Fitting a nanobody to the general stress protein CsbD

A protein surface that mixes oily side chains with charged and polar ones poses a chemical problem. Covering the oily groups releases water, which is favorable, but any polar group buried along the way needs a new partner. The target here, general stress protein CsbD from Sphingobacterium, offered such a surface across its helices and loops.

The target sequence, possibly one domain of the protein: MLKINEDQWQVAKEKLRRKYNHLSDEDLAFQAGEEDKLINRLSSRLRRKPSYIIFTIGKEIQDINSNRL

The starting nanobody: QVQLQESGGGLVQAGGSLRLSCAASGYAVSELFLGWYRQAPGKEREFVAAIFDPDATDYADSVKGRFTISRDNAKNTVYLQMNSLKPEDTAVYYCAALPYSNIFTLYWGQGTQVTVSS

Backbone model:
């Protein structure tokens, strides 16, 4: 089962908003237990498949962290 | 703490086939989102394929129908079967993993070179 930590998401969503600056607060809304809803909503918003969204988001967040060390 | 090791790259003629392997340690592959990316010289690393539990697969449009991602849980290994290879498939291929428990920790392998000659 996919799990997204709410505290980590608060940080990650701001990094995503910087990269995809057209995403609204509603697009990025999340609470524990709604992982699939979040991924599907972003998939629709960005017009990408859920698998692409998961890996692309993970890569974007990791690239930002590596560059800012 | 996932470690990923790719193998199976090499030189192949257009129309040929290769099978890439990615051996994982530190996590069971059944607990990972697993995928392949590739990077051609002068280009950004691009998504190729992903496999999810329970075995749902996804592919970039440029490889759909030609490439197949699969996994073997007993060997803790993910594969990329590449058929009908074209020169534009020439790239370093990277195995990638995201734990289901933390999709913010992306692991990469070291990469394996695939070169497709005309």
């Amino acid at each position: 089962m996919l799990k997204i930590n709410e505290d980590q998401w608060q940080v990650a969503k701001e990094k995503l908003r910087r990269k995809y600056n057209h995403l609204s607060d509603e697009d990025l809304a999340f609470q524990a237990g709604e992982e699939d809803k979040l991924i599907n909503r972003l998939s629709s918003r960005l017009r990408r498949k859920p698998s692409y969204i998961i890996f692309t988001i993970g890569k974007e967040i990791q690239d930002i962290n590596s560059n800012r060390l | 703490q996932v470690q990923l090791q790719e193998s199976g790259g090499g030189l192949v003629q257009a129309g040929g086939s290769l099978r890439l392997s990615c051996a994982a340690s530190g996590y069971a592959v059944s607990e990972l989102f697993l995928g392949w990316y590739r990077q051609a010289p002068g280009k950004e690393r691009e998504f190729v394929a992903a496999i999810f539990d329970p075995d749902a697969t996804d592919y970039a449009d440029s490889v759909k129908g030609r490439f197949t991602i699969s996994r073997d849980n007993a060997k803790n290994t993910v594969y990329l079967q590449m058929n009908s290879l074209k020169p534009e498939d020439t790239a370093v291929y990277y195995c990638a993993a995201l734990p289901y428990s933390n999709i913010f920790t992306l692991y990469w392998g070291q990469g394996t070179q695939v070169t497709v000659s005309s």

All structures and effects were predicted by computer, and none was measured in a lab. Each candidate was built on the parent, the best design up to that point, and compared with it. Replaced residues are always the nanobody's, and those they touched are CsbD's. Numbering runs sequentially along each chain, not by an antibody scheme.

The first candidate was L34V/D58T/Y100L. Leu34 had grazed the target's Phe55, Asp58 had rested on Lys49 and hydrogen-bonded to Ser51, and Tyr100 had paired backbones with Lys3. Predicted binding was weaker. No reliable pose emerged, so the contacts could not explain why.

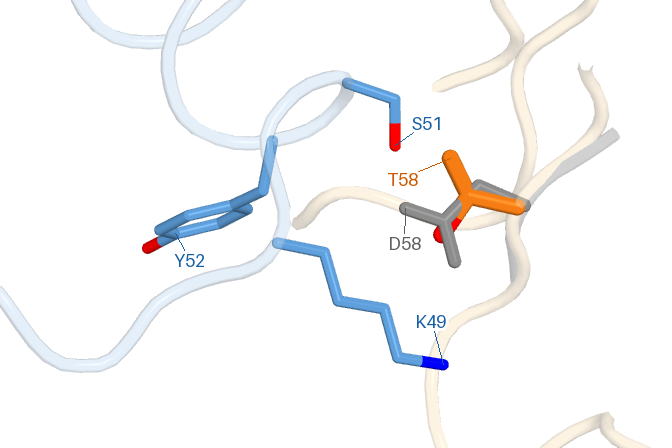
D58T near the target's Lys49, Ser51 and Tyr52, with the old side chain gray, the new one orange and target residues blue. Throughout, dashed lines are the polar contacts of just the one model drawn; the text follows the consensus of the predictions, so the two can differ.

F52Q replaced a ring in the CDR2 loop that lay against the target's Ser51. The calculation favored it, and it became the parent. Gln52 made no lasting contact itself, but the binder's Asp58 gained a salt bridge to Arg48 and a hydrogen bond to the Lys49 backbone. Removing the ring may have let CDR2 settle against this polar stretch.

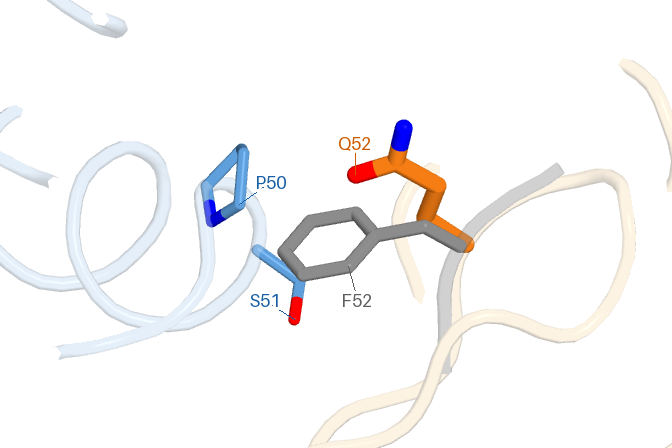
F52Q beside the target's Pro50 and Ser51.

Next came D58W/A96I/A97G/F104L. Asp58 had held that salt bridge, both alanines had sat by the target's Phe55, and Phe104 had covered Ile4, Asn5, Gln8 and Ile61. The set was strongly disfavored, and the nanobody could not be placed with confidence. Lost charge pairing and crowding near Phe55 were plausible causes, though neither was isolated.

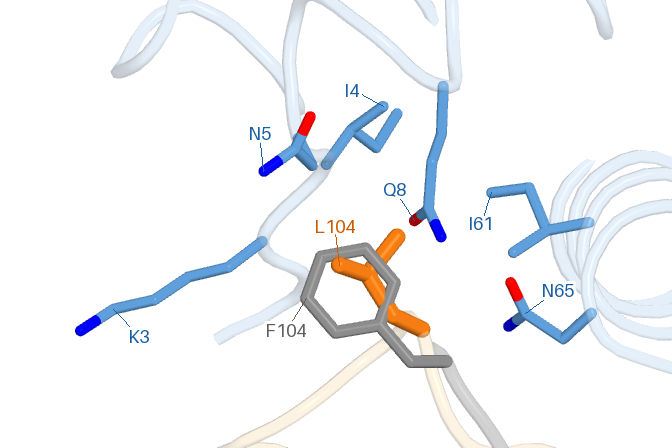
F104L among the target's Ile4, Asn5, Gln8 and Ile61.

F33S changed a CDR1 residue that leaned on the target's Ile54 and Phe55. It was expected to hurt. Serine still touched Phe55 but lost Ile54, suggesting that a small polar group covered this oily patch poorly.

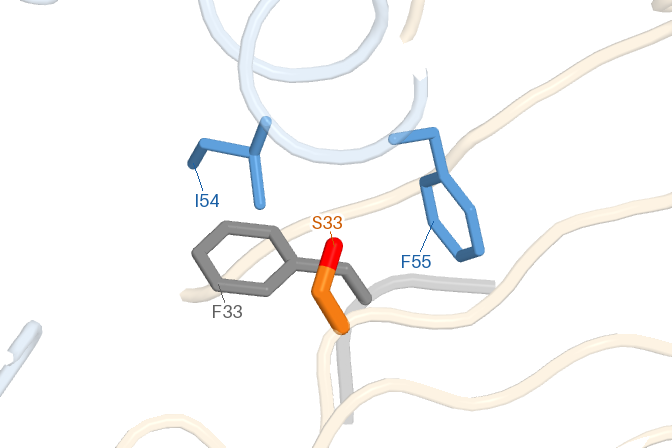
F33S with the target's Ile54 and Phe55.

F33Y/L34I altered the same ring and its neighbor, which only brushed the target's Phe55. Modelled binding weakened. Both positions kept their contacts, but the binder's Ala50 lost Ser51 and its Asp58 lost Tyr52. Either replacement might have nudged CDR2 indirectly.

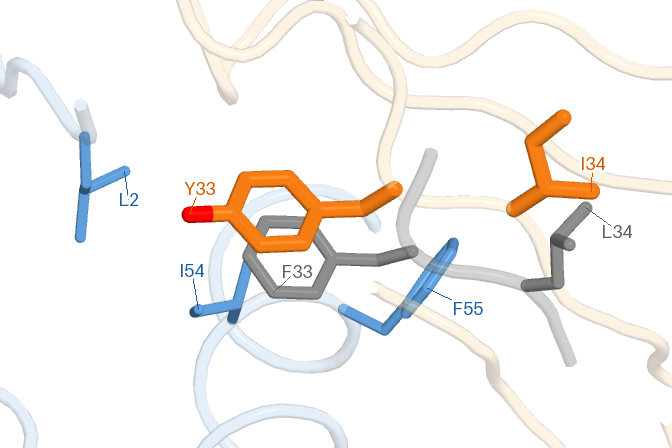
F33Y/L34I near the target's Leu2, Ile54 and Phe55.

In F33D/Y59I/A97V/L98Y, Phe33 and Leu98 had both pressed on the target's Ile54 and Phe55, Ala97 had skimmed Phe55, and the Tyr59 backbone had bonded to Arg48. The calculation disfavored this candidate and gave no dependable pose. Putting a charge against the oily patch was one possible cost among several.

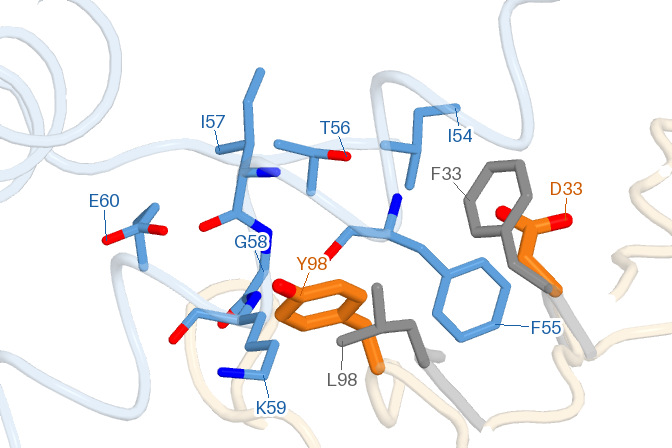
F33D and L98Y overlaid by the target helix from Ile54 to Glu60.

I103L moved a methyl branch on a CDR3 residue touching the target's Leu2 and Ile4. Predicted binding was essentially unchanged, and the parent stayed. Leucine reached the same partners, as might be expected from its similar size and chemistry.

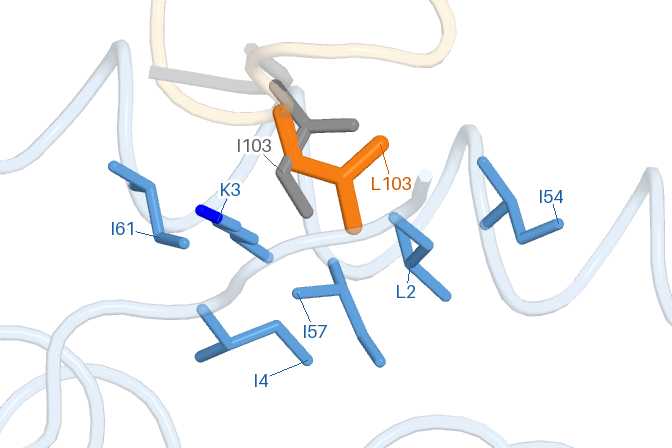
I103L near the target's Leu2, Ile4 and Ile54.

F33Y/L98I/F104Y revisited the pair over the target's Ile54 and Phe55, along with the ring on Ile4, Asn5, Gln8 and Ile61. The combination was expected to help and was carried forward. Tyr33 added a contact with Ser51, Ile98 held the oily patch but let go of Gly58, and Tyr104 lay on Leu2, Ile4 and Ile61. Since F33Y had also appeared in a disfavored candidate, the other replacements may have mattered more, but none was tested alone.

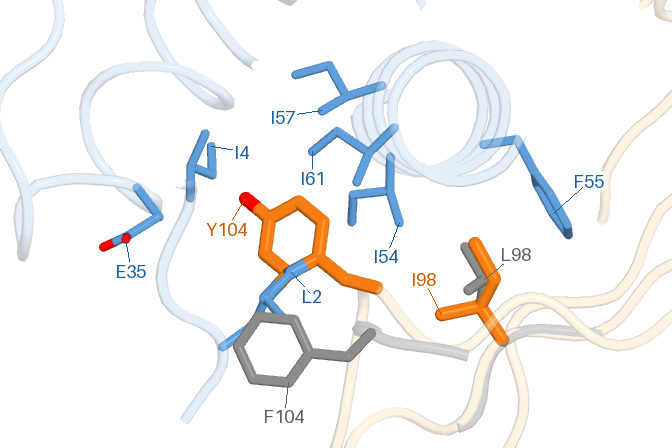
F104Y and L98I with the target's Leu2, Ile4, Ile54, Phe55 and Ile61.

Y33R exchanged the new tyrosine, seated on the target's Ser51, Ile54 and Phe55, for arginine. Computed binding was far weaker, with no trustworthy pose. A flexible, charged side chain was probably a poor substitute for a ring on this largely nonpolar surface.

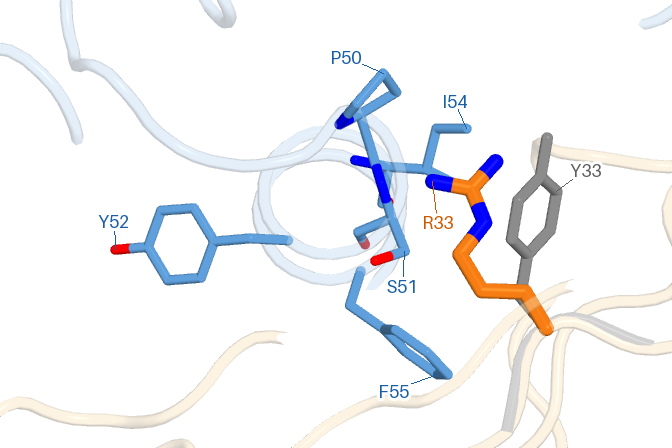
Y33R overlaid near the target's Ser51, Ile54 and Phe55.

Then came T57A/Y100K/I103L/T105N. The Thr57 backbone had bonded to the target's Lys49 and Ile103 had touched Leu2, while Tyr100 and Thr105 had no regular partners. This set was favored and became the parent. Leu103 kept Leu2, and the other new residues touched the target faintly at most. The unchanged Gln52, however, now met Pro50 and hydrogen-bonded to both the backbone and side chain of Ser51, so the benefit may have been indirect.

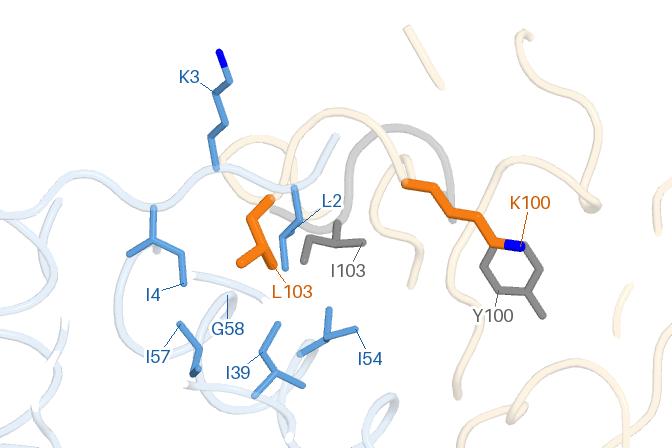
I103L and Y100K near the target's Leu2, Lys3 and Ile4.

Q52F/I98V/S101E/Y104F replaced that glutamine, along with Ile98 on the oily patch, Ser101 at the edge of the target's Met1, and Tyr104, by then on Lys3 and Asn5. It was expected to hurt badly. Val98 and Glu101 kept the same partners, but Phe52 lacked the bonds to Ser51, and Phe104 moved onto Ile4, Ile57, Gly58 and Ile61. Losing the polar groups at binder positions 52 and 104 seemed the likeliest explanation.

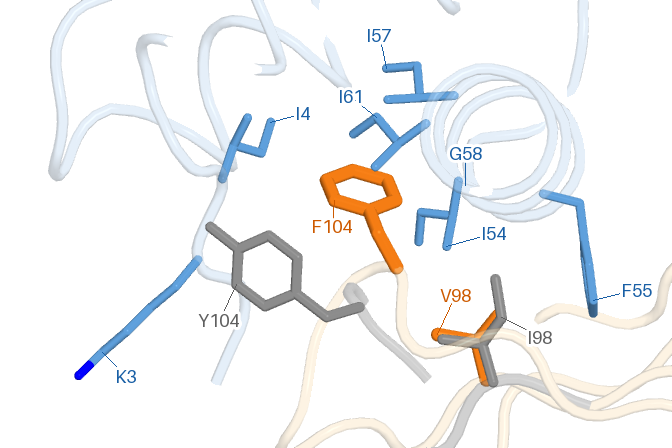
Y104F and I98V with the target's Ile4, Ile54, Phe55, Ile57 and Ile61.

For A56S/L106I, Ala56 had brushed the target's Lys49, while Leu106 had contacted Phe55, Lys59 and Gln62. Predicted binding was stronger, and both replacements were kept. Ser56 remained peripheral, and Ile106 traded Phe55 for Gly58 while preserving a backbone hydrogen bond to Gln62. Isoleucine's branching may have suited the space beside that glycine, although its share of the gain was unknown.

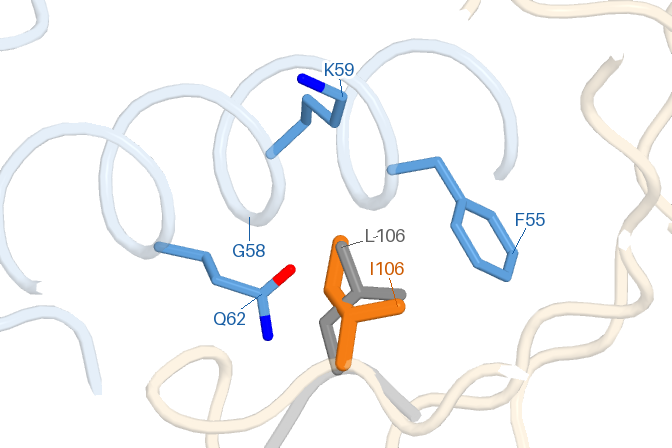
L106I beside the target's Phe55, Gly58, Lys59 and Gln62.

A50T/A96M/Y104I/N105Y involved two alanines on the target's Phe55 and an asparagine grazing Gln62. Tyr104 had lain along Lys3, Ile4 and Asn5, bonding to the Asn5 backbone. The calculation heavily disfavored the set. Thr50 and Met96 still reached Phe55, but neither Ile104 nor Tyr105 held the target, and several CDR2 contacts disappeared. Both flanks of the interface appeared to have loosened.

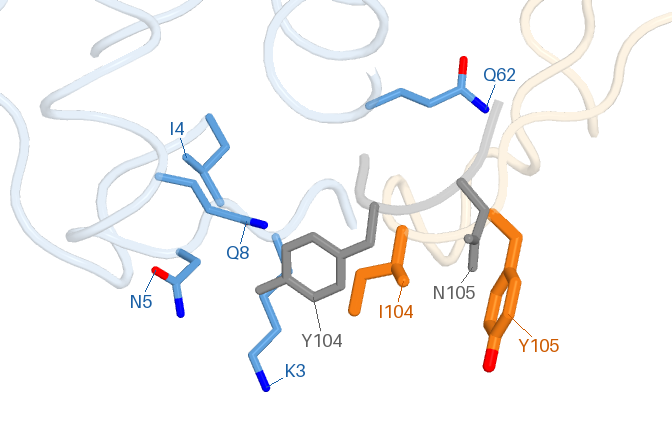
Y104I and N105Y with the target's Lys3, Ile4, Asn5 and Gln62.

S56G/L103E changed a serine on the fringe of the target's Lys49 and a leucine nestled among Leu2, Ile4 and Ile54. Modelled binding fell sharply. The nanobody shifted, neither new residue found a stable partner, and the binder's Tyr104 lost Lys3 and Ile4. The cost of burying glutamate among hydrocarbons was the likelier cause, though glycine's flexibility could have contributed.

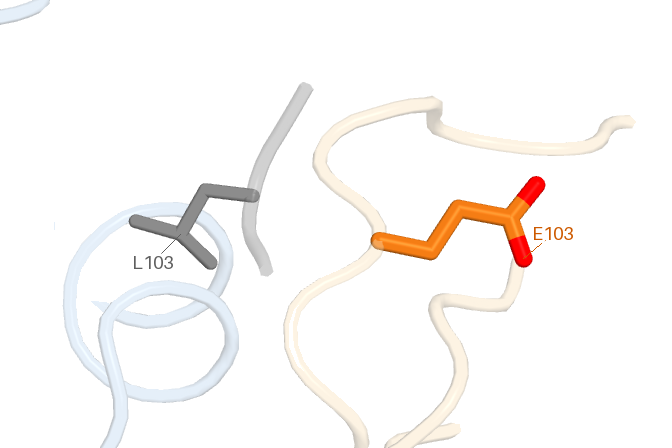
L103E, with no target residue near enough to be drawn.

Q52L put leucine where glutamine had touched the target's Lys49 and Pro50 and bonded to Ser51. It was disfavored. Leucine fitted against Pro50, Ser51 and Ile54 but could not make those hydrogen bonds. As with phenylalanine, nonpolar contact apparently did not make up for the amide.

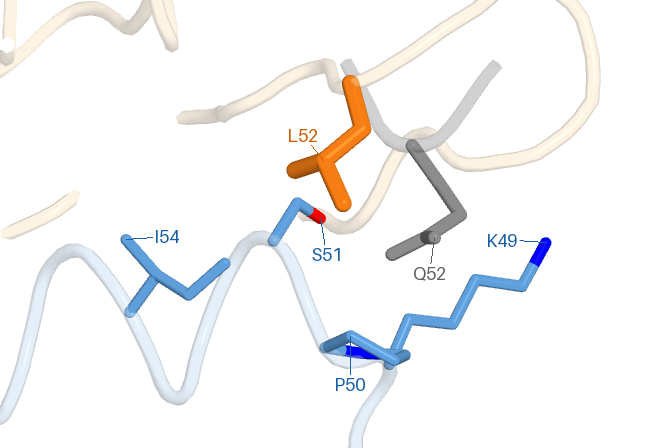
Q52L among the target's Lys49, Pro50, Ser51 and Ile54.

Y59M/A96M replaced a tyrosine whose backbone bonded to the target's Arg48 and an alanine on Phe55. Predicted binding was much weaker. Met59 only skimmed Arg48, and Met96 reached Lys59 as the binder's Trp108 lost it. Both candidates carrying A96M fared very poorly, hinting at crowding, but neither isolated it.

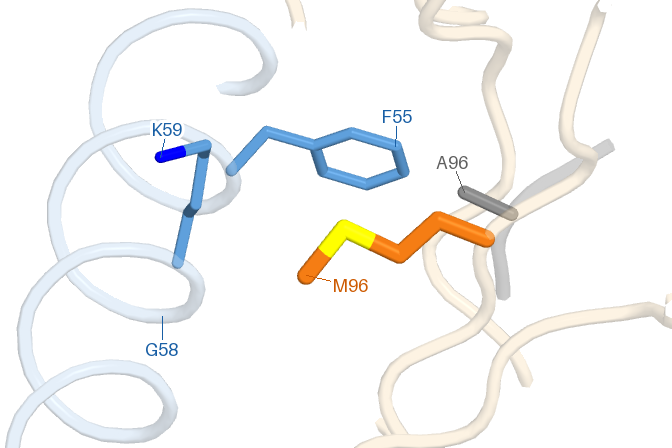
A96M by the target's Phe55, Gly58 and Lys59.

Y33P/Q52N/Y104F changed the ring on the target's Ile54 and Phe55, the amide bonded to Ser51, and the tyrosine bonded to Asn5. It was expected to hurt greatly. Pro33 still touched the oily patch, but the shorter Asn52 made no hydrogen bonds to Ser51, and Phe104 again left Lys3 and Asn5 for the helix. Those lost polar contacts probably mattered, and proline may also have strained CDR1.

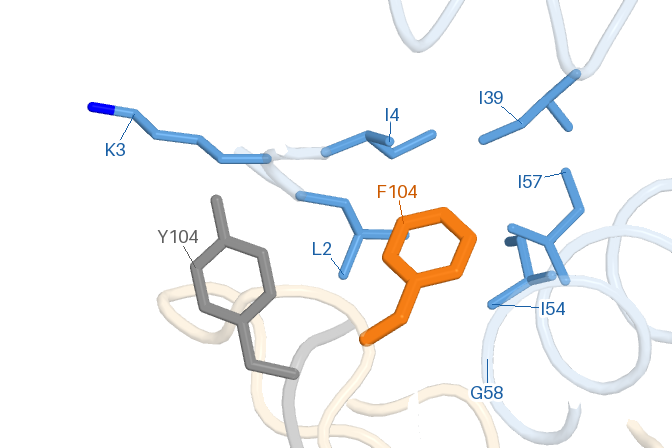
Y104F near the target's Lys3, Ile4, Ile54, Ile57 and Gly58.

The best design overall was the parent produced by A56S/L106I. It carried F33Y/F52Q/A56S/T57A/L98I/Y100K/I103L/F104Y/T105N/L106I, its interface was confidently modelled, and its predicted binding was far stronger than that of the starting nanobody.

Its sequence: QVQLQESGGGLVQAGGSLRLSCAASGYAVSELYLGWYRQAPGKEREFVAAIQDPDSADYADSVKGRFTISRDNAKNTVYLQMNSLKPEDTAVYYCAAIPKSNLYNIYWGQGTQVTVSS

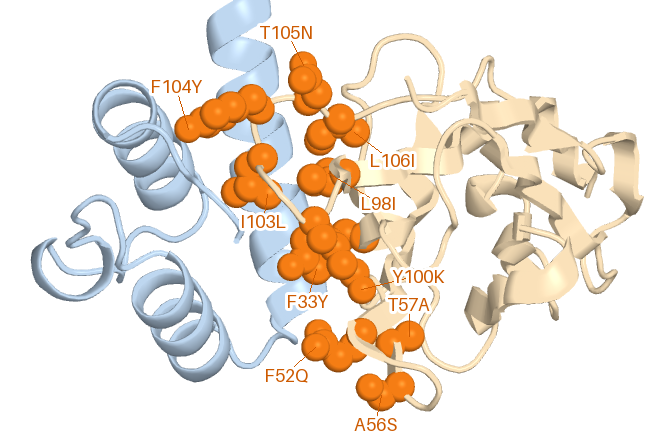
The whole final complex, with CsbD pale blue, the nanobody pale orange and side chains that differ from the start as orange spheres.

Taken together, the predictions favored a nonpolar center with well-matched polar edges. The target's Ile54 and Phe55 were best covered by an aromatic ring at binder position 33 and a branched hydrocarbon at 98, with small alanines at 50 and 96. Leucine or isoleucine at 103 suited the target's Leu2 and Ile4. The binder's Tyr37, Phe47, Ile106 and Trp108 lined the helix from Tyr52 to Gln62, although the three aromatics were never varied.

At the edges, the calculation favored glutamine at binder position 52, bonded to the target's Ser51. The best design also paired Asp58 with the target's Arg48 and Tyr104 with its Asn5 backbone, though these were tested only in combinations. The predictions argued against charge or serine at binder position 33 and nonpolar side chains at 52 and, less certainly, against charge at 103, bulk at 96, and giving up Asp58 or Tyr104.